User: What chemical problem does this site on a bacterial DUF937 domain-containing protein pose for a minibinder?

Target: MPGTVDDFMSRFGGEGTIDDQQAQQYHDRFVSNNPDDQSFDSQTYHQSATEYLGKLPDDQFQQAAQNAYNQAAPQQRQGLLGGLLGALGGRQGNVASQLGLGTTDPSQMSAQDAARLMDYVRREHPDVMRQTVQDQPWFLKAMGHPVLMGVLAMAASKLFSGRRG

Starting binder: SREEEIREFEEEARRLKRSLRRALERYFEGGGSSKYGYYSPEFLLNVFDELFDMIYEAALEEFKRSL

The predicted pose of the binder on its target:
Amino acid sequence: MPGTVDDFMSRFGGEGTIDDQQAQQYHDRFVSNNPDDQSFDSQTYHQSATEYLGKLPDDQFQQAAQNAYNQAAPQQRQGLLGGLLGALGGRQGNVASQLGLGTTDPSQMSAQDAARLMDYVRREHPDVMRQTVQDQPWFLKAMGHPVLMGVLAMAASKLFSGRRG
Amino acid sequence: SREEEIREFEEEARRLKRSLRRALERYFEGGGSSKYGYYSPEFLLNVFDELFDMIYEAALEEFKRSL
């Protein structure tokens, strides 16, 4: 089955160009949480992916988050925002006022306000962001550079496959 | 020996990192860095270096435990 690190390396690693579609497919399998196909530590991958989101400059993060939000289905938007707002709990009002959000109703929030909220959570509550990435795998796919993240997933698979017990 | 197996793992990881980094570098310099957002090749390669190292350290610890 294509998608092993050795198969990727025989085609692209160091000797040729990266195949966008193959790297994206590898990333997609990893974030879909299909354990039957995974032979690497998904916890380490999700931690690394969350660190990636934390390294983005604020303006790039908000631009990417607006784009991801605009491409998302309404149920994905509501799941994402509901999770973020739920994790903030009683702090919702203070955070909304601090950020100048027009509403905290997930069905009515603009993409710009959603991106502000996500950026605030990314910076001030990174544990909430990690949980959100785990609960909303489409968000990591939409926010990341899927080829970069796919290559990192392949690296993780190769490195952890060296375990022998 | 345990020490030789650890050294071999470390060498293989360094070769893997170098190989993947070169492939990503070619991809990003060919325009791939901006395909999924506005990112410079330098930024993305720095992110790769840092995240690979995090994954590597976790994998090395697990490998040592398996010996």
């Amino acid at each position: 089955m294509p998608g092993t690190v050795d198969d990727f390396m025989s085609r692209f690693g160091g000797e040729g160009t990266i195949d966008d579609q193959q790297a994206q497919q590898y990333h997609d399998r990893f974030v879909s949480n299909n354990p039957d196909d995974q032979s690497f530590d998904s916890q380490t991958y999700h931690q690394s992916a969350t660190e990636y989101l934390g390294k983005l400059p604020d303006d790039q993060f908000q631009q990417a988050a607006q784009n991801a939000y605009n491409q998302a289905a309404p149920q994905q938007r509501q799941g994402l925002l509901g999770g973020l707002l739920g994790a903030l709990g009683g702090r919702q009002g203070n955070v909304a006022s601090q950020l100048g959000l027009g509403t905290t109703d997930p069905s009515q929030m603009s993409a710009q306000d959603a991106a502000r909220l996500m950026d605030y959570v990314r910076r001030e509550h990174p544990d909430v962001m990690r949980q959100t990435v785990q609960d909303q795998p489409w968000f990591l796919k939409a926010m990341g550079h899927p080829v970069l993240m796919g290559v990192l997933a392949m690296a993780a698979s190769k490195l952890f496959s060296g375990r022998r017990g | 020996s345990r020490e030789e197996e650890i050294r071999e793992f470390e060498e293989e990881a360094r070769r893997l990192k170098r190989s993947l980094r070169r492939a990503l570098e070619r991809y990003f310099e060919g325009g791939g860095s901006s395909k999924y957002g506005y990112y410079s090749p330098e930024f993305l390669l720095n992110v790769f270096d840092e995240l690979f190292d995090m994954i590597y350290e976790a994998a090395l610890e697990e490998f040592k435990r398996s010996l």

Advisor: The binder's two helices and connecting loop must cover a hydrophobic helical surface while accommodating the charged groups around it. All structures and binding effects here are computed, presumably sensible guesses rather than measurements.

User: Trial 1 makes R26K, F43Q and F48P. R26 grazes the target, F43 touches its L56, and F48 its L148 and L152. Would binding be better or worse?

Advisor: Far worse than the starting reference, by prediction. No reliable pose emerges, but proline plausibly disrupts the second helix.

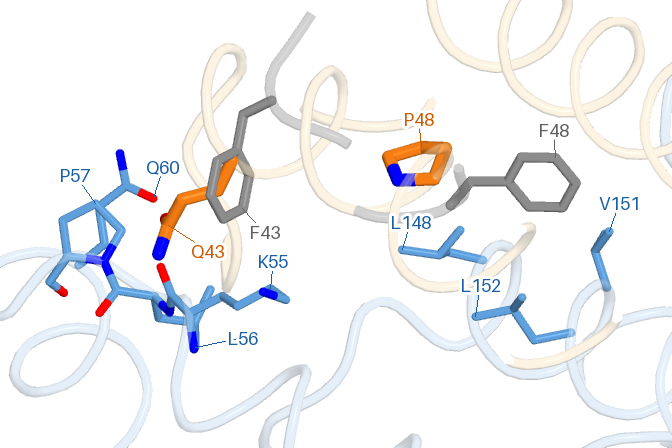
F43Q and F48P overlaid on the starting pose near target L56, L148 and L152, with old side chains gray, new ones orange and target residues blue. The close-ups each come from a single predicted structure, whose polar contacts are dashed; the text follows the consensus of the predictions, so the two can differ.

User: Trial 2 makes Y27E, Y56K and A59V. Y27 touches target I18 and V147 and hydrogen-bonds to D20; the others sit by target L159. What is expected?

Advisor: Probably unchanged binding. E27 meets target F12 instead, and V59 keeps alanine's partners, suggesting some tolerance at both positions.

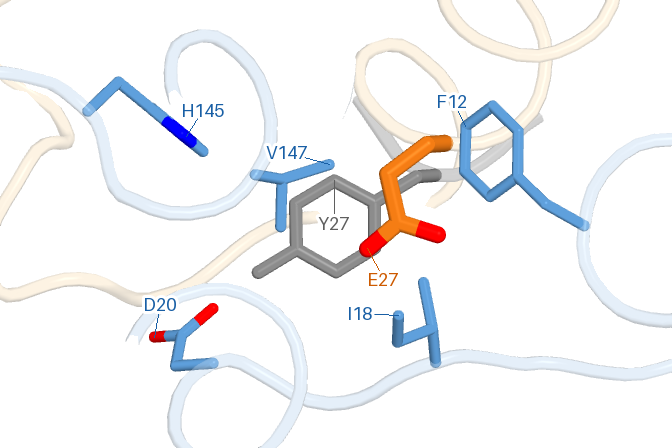
Y27E near target F12, I18 and D20.

User: Trial 3 combines Y27H with F9W and E62D, where F9 grazes target L159 and E62 touches target F160. Would it bind less well?

Advisor: No, about as well, as modelled. H27 loses the bond to target D20, while W9 rests against target L159, perhaps compensating.

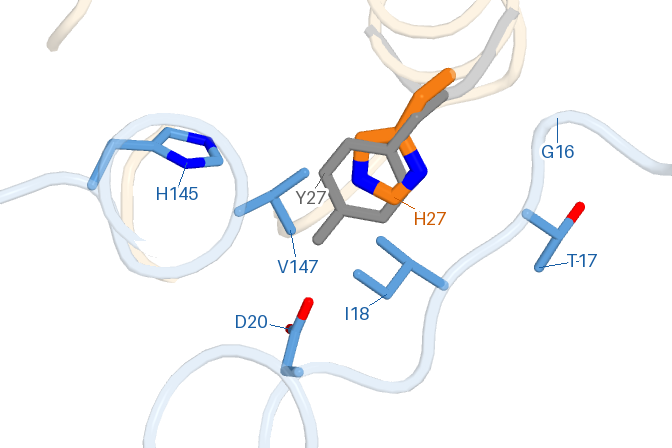
Y27H near target I18, D20 and V147.

User: Trial 4 makes F28L, Y39L and F43W. F28 touches target H145; Y39 and F43 touch target L56, and Y39 also hydrogen-bonds to its M143 backbone. Better or worse?

Advisor: Better predicted binding, making this the reference. L28 has no stable contact, L39 keeps target L56, and W43 spans target Y52, K55 and L56. The broader indole may cover that patch more fully, though no mutation is isolated.

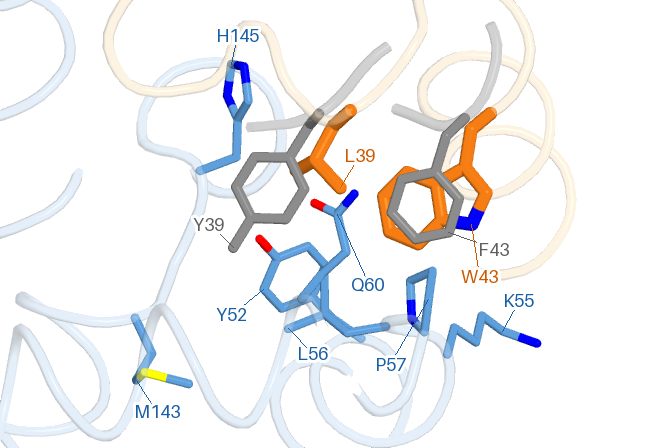
Y39L and F43W near target Y52, K55 and L56.

User: Trial 5 pairs the reversals L39Y and W43F with Y38F, whose tyrosine touches target Q60. What should happen?

Advisor: Binding is expected to diminish. F38 moves to target Q63 and A64 and Y39 gains hydrogen bonds, but F43 misses target Y52. Those gains apparently cannot replace what is lost.

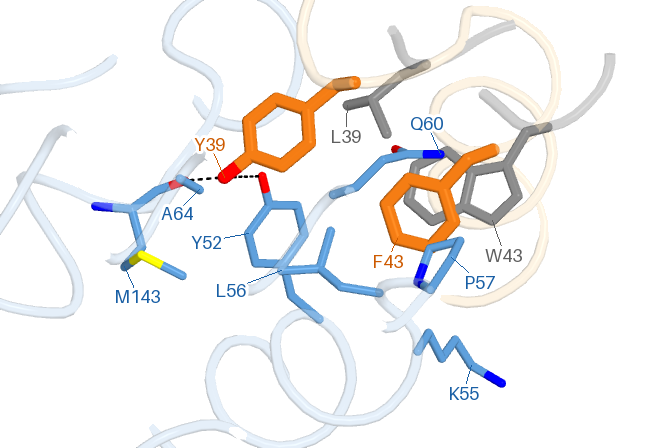
L39Y and W43F near target Y52, L56 and M143.

User: Trial 6 makes Y36L, Y38N and L39R. Y36 lies along target G144, H145 and P146, hydrogen-bonding to the G144 backbone; the others touch target Q60 and L56. Would binding suffer?

Advisor: Yes, it is predicted to. L36 keeps only target H145, while N38 and R39 disengage, suggesting that loop packing matters.

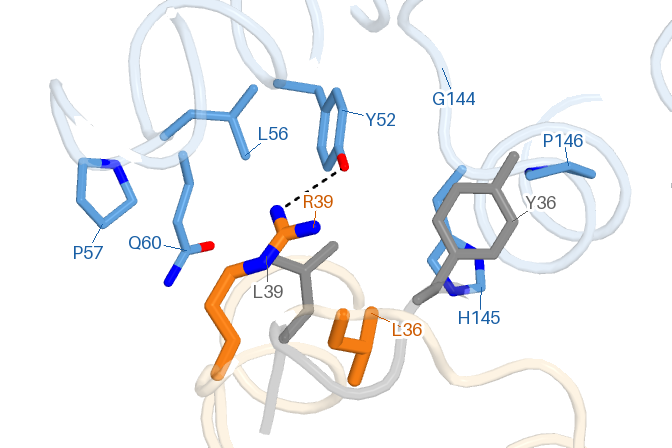
Y36L and L39R near target L56, G144 and H145.

User: Trial 7 makes L24I, F48V and E62Y. L24 skims the target, F48 covers its L148, V151 and L152, and E62 meets its F160. Stronger or weaker?

Advisor: Weaker than the reference, as computed. Y62 adds target R163, but I24 detaches and V48 reaches only target L148. Valine is probably too small for this hydrophobic patch.

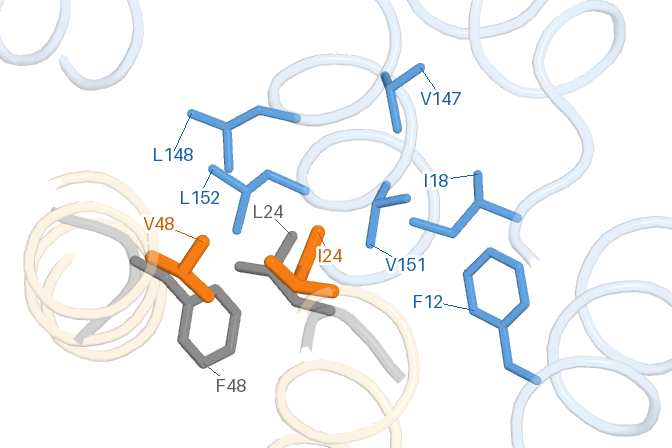
F48V and L24I near target L148, V151 and L152.

User: Trial 8 makes F9Y, L16Y and N46D. F9 touches target L159, L16 touches target K158 and L159, and N46 has no lasting partner. What is the expected outcome?

Advisor: Probably improved binding, so all three mutations join the reference. Y9 and Y16 hydrogen-bond to the target backbone at L159 and M154, respectively, and binder E12 gains a salt bridge with target K158. D46 stays unengaged. The added hydroxyls plausibly anchor the first helix.

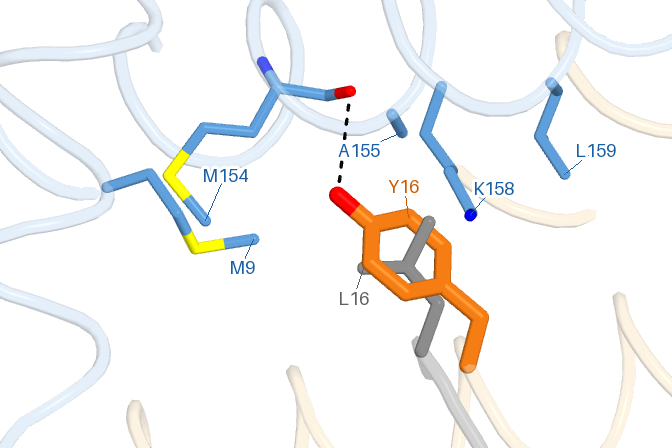
L16Y near target M154, K158 and L159.

User: Trial 9 makes Y27I, Y36T and F52W. Y27 now touches target F12, I18 and V147, Y36 bonds to target G144, and F52 meets target A155 and L159. Would it bind less well?

Advisor: Yes, far less well in the prediction. W52 keeps the same partners, I27 loses target F12, and T36 only hydrogen-bonds to target H145. Losing the loop's aromatic packing may contribute.

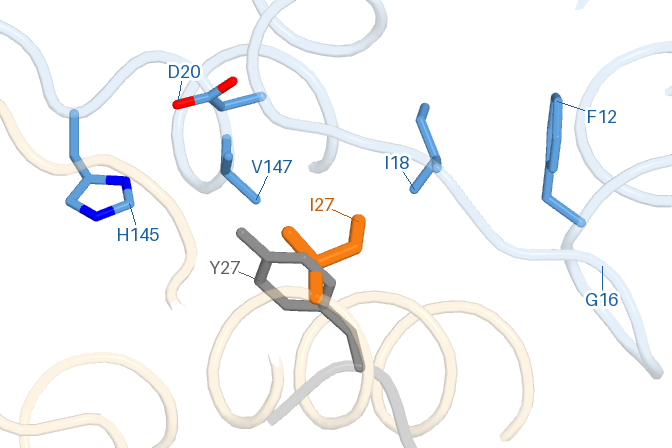
Y27I near target F12, I18 and V147.

User: Trial 10 makes R26K, Y38L and S66E. R26 brushes target G13 through E15, Y38 touches target Q60, and S66 lacks a regular partner. Better or worse?

Advisor: Worse modelled binding. K26 bonds to the target's E15 backbone, but L38 hardly reaches target Q60 and binder Y36 loses target G144, suggesting a loosened loop.

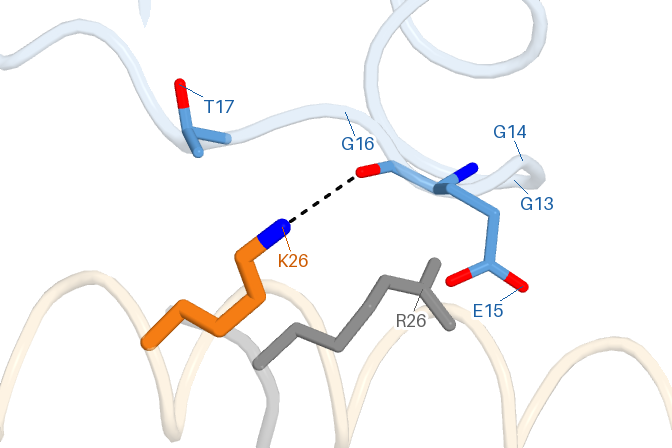
R26K near target G13, G14 and E15.

User: Trial 11 makes R26S, Y36M and L44Q. R26 only skims the target, while Y36 and L44 both touch its H145. What is expected?

Advisor: Probably greatly diminished binding. S26 disengages, M36 retains only target H145, and Q44 hydrogen-bonds to that histidine. A polar contact seems a poor exchange for the lost packing and backbone bond.

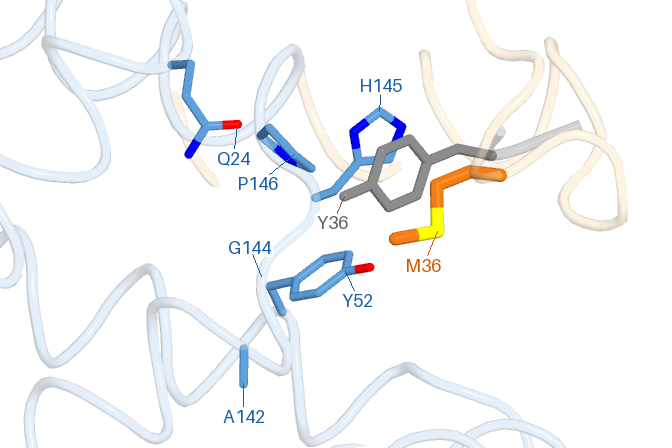
Y36M near target G144, H145 and P146.

User: Trial 12 makes Y27R, A59S and E62W. Y27 lies on the target's F12 patch, and A59 and E62 both meet its F160. Would binding weaken?

Advisor: Yes, by prediction. R27 trades target F12 for a salt bridge with D20, S59 keeps its contacts, and W62 adds target G162. Binder E12 and Y16 lose their polar links, which may outweigh the gains.

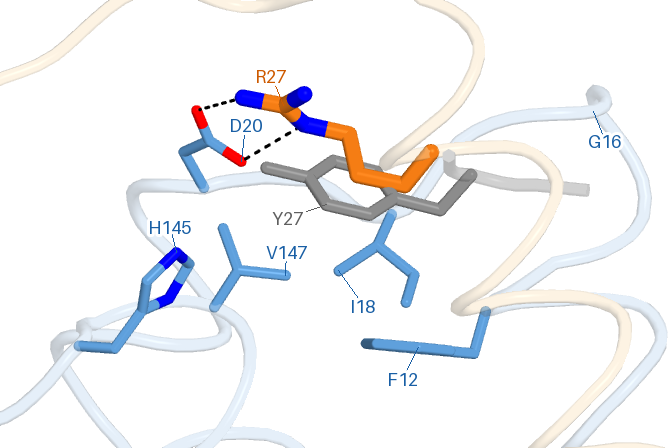
Y27R near target F12, I18 and D20.

User: Trial 13 makes Y16M, A23K and S66A. Y16 bonds to target M154, A23 touches target F12, and S66 is unengaged. Better or worse?

Advisor: Computed binding is worse than the reference. K23 adds target G13 and A66 grazes target R163. M16 contacts target A155, K158 and L159 but cannot donate tyrosine's hydrogen bond, a likely cost.

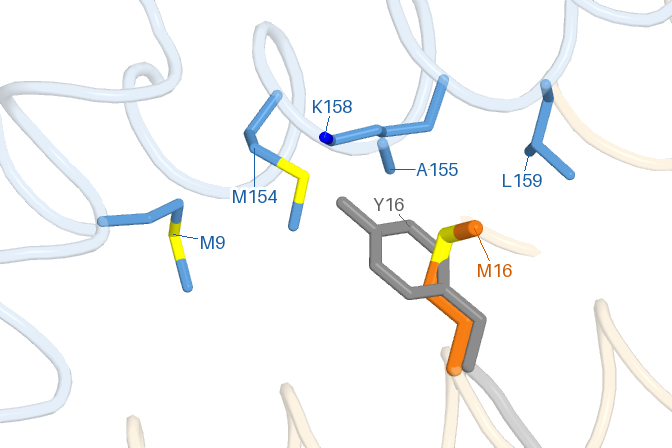
Y16M near target M154, A155 and K158.

User: Trial 14 makes E50D, I55V and Y56H. E50 pairs with target K55, I55 touches target T44, S48, L152, A155 and A156, and Y56 brushes target L159. What is predicted?

Advisor: Probably diminished binding. D50 keeps the salt bridge and H56 stays marginal, but V55 retains only target T44 and A156. One carbon shorter, valine likely underfills the space between the target's helices.

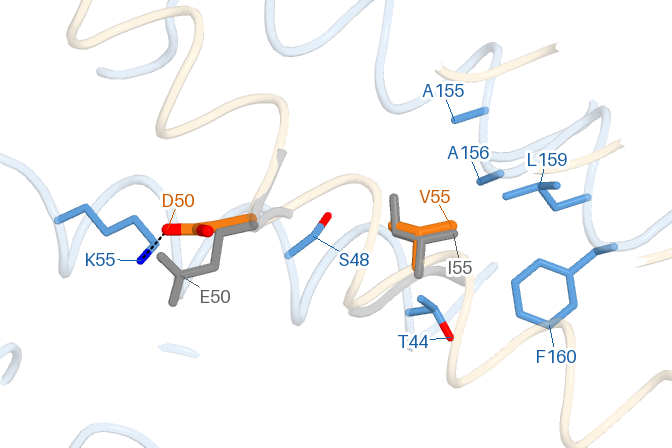
I55V and E50D near target T44, K55 and A156.

User: Trial 15 makes Y9F, Y16L and W43F. Both tyrosines bond to the target backbone, and W43 covers its Y52, K55 and L56. Would it bind less well?

Advisor: Yes, far less well, as modelled. Both backbone bonds disappear, as does binder E12's salt bridge, and F43 trades target Y52 for P57. This suggests the replaced residues matter as a group.

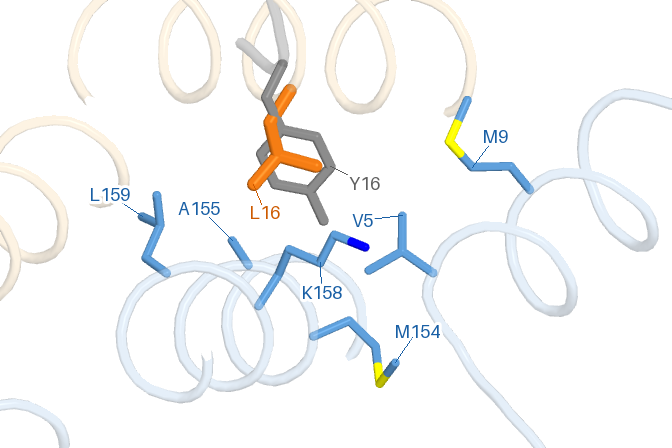
Y16L near target M154, K158 and L159.

User: Trial 16 makes E12G, L44I and I55V. E12 pairs with target K158, L44 touches target H145, and I55 bridges the target's helices. Stronger or weaker?

Advisor: Far weaker predicted binding. G12 loses the salt bridge, I44 shifts to target L148, and V55 keeps only target A156. Glycine may also destabilize the first helix.

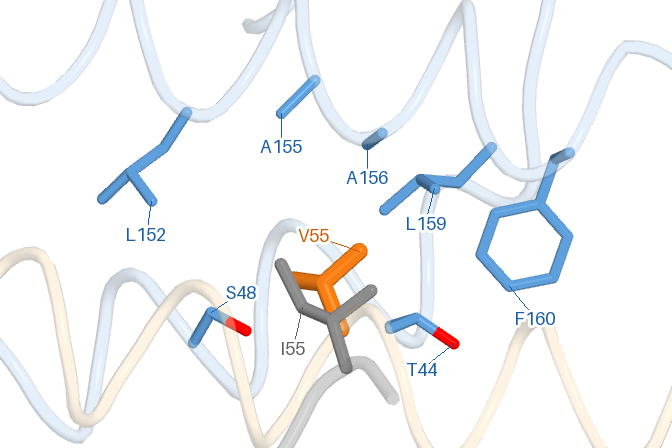
I55V near target S48, L152 and A156.

User: Trial 17 makes E12F, L20V and A59W. E12 pairs with target K158, L20 covers target V151 and M154, and A59 meets target L159 and F160. What is expected?

Advisor: Probably much weaker binding. F12 in the binder touches target K158 without pairing charges, and V20 scarcely reaches target V151. W59 bonds to the target's L159 backbone, apparently too little compensation.

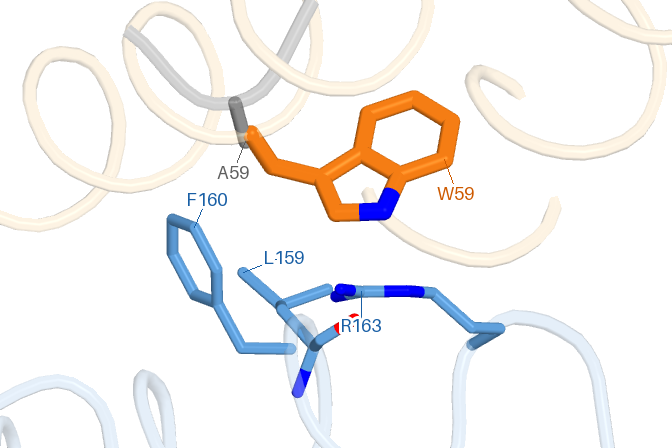
A59W near target L159, F160 and R163.

User: Trial 18 makes Y27V, S34W and W43Y. Y27 touches the target's F12 patch, S34 grazes its D20, and W43 covers its Y52 patch. Would binding suffer?

Advisor: Yes, a large loss is predicted. V27 loses target F12, W34 finds no stable partner, and Y43 bonds to the target's K55 backbone but misses its Y52. Reduced packing is a plausible cause.

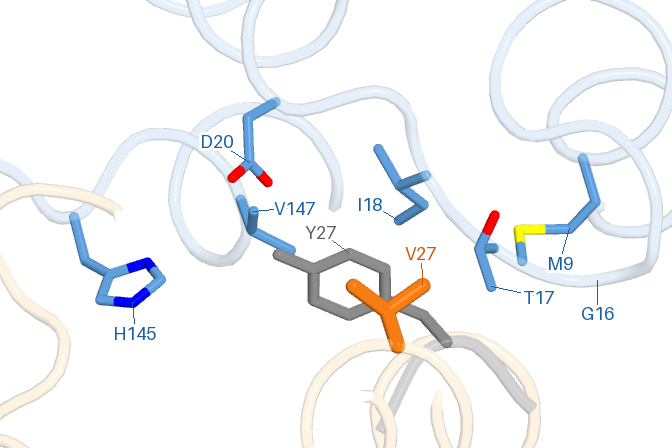
Y27V near target T17, I18 and V147.

User: Which design is best overall?

Advisor: The trial 8 design, carrying F9Y, L16Y, F28L, Y39L, F43W and N46D. It is predicted to bind far better than the start, with a confidently modelled interface.

Final binder: SREEEIREYEEEARRYKRSLRRALERYLEGGGSSKYGYLSPEWLLDVFDELFDMIYEAALEEFKRSL

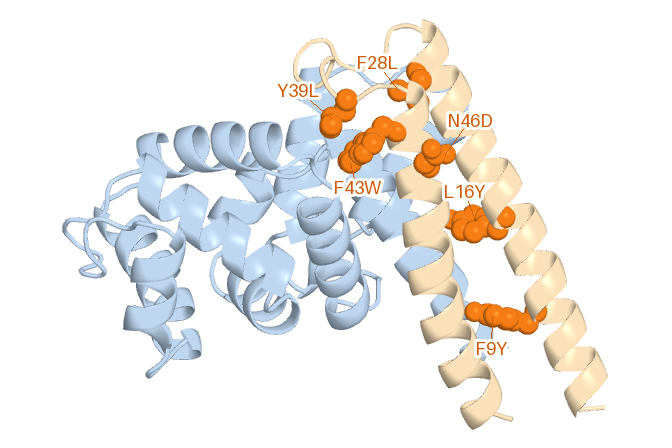
The final complex, with the target pale blue, the binder pale orange and mutated side chains as orange spheres.

User: What does this target want from a binder?

Advisor: The predictions favor a hydrophobic face of L20, F48 and I55 against the target helix bearing V151 and L152, with tryptophan at 43 over target Y52, K55 and L56. Around it, they favor tyrosines at 9, 16 and 36 that hydrogen-bond to the target backbone, leucine at 44 beside target H145, and glutamate at 12 facing target K158.

Because mutations came in groups, individual roles remain inferences. With that caution, the predictions argue against shrinking core residues to valine, putting proline or glycine in the helices, removing the loop's aromatic rings, and giving up packing just to gain a polar contact.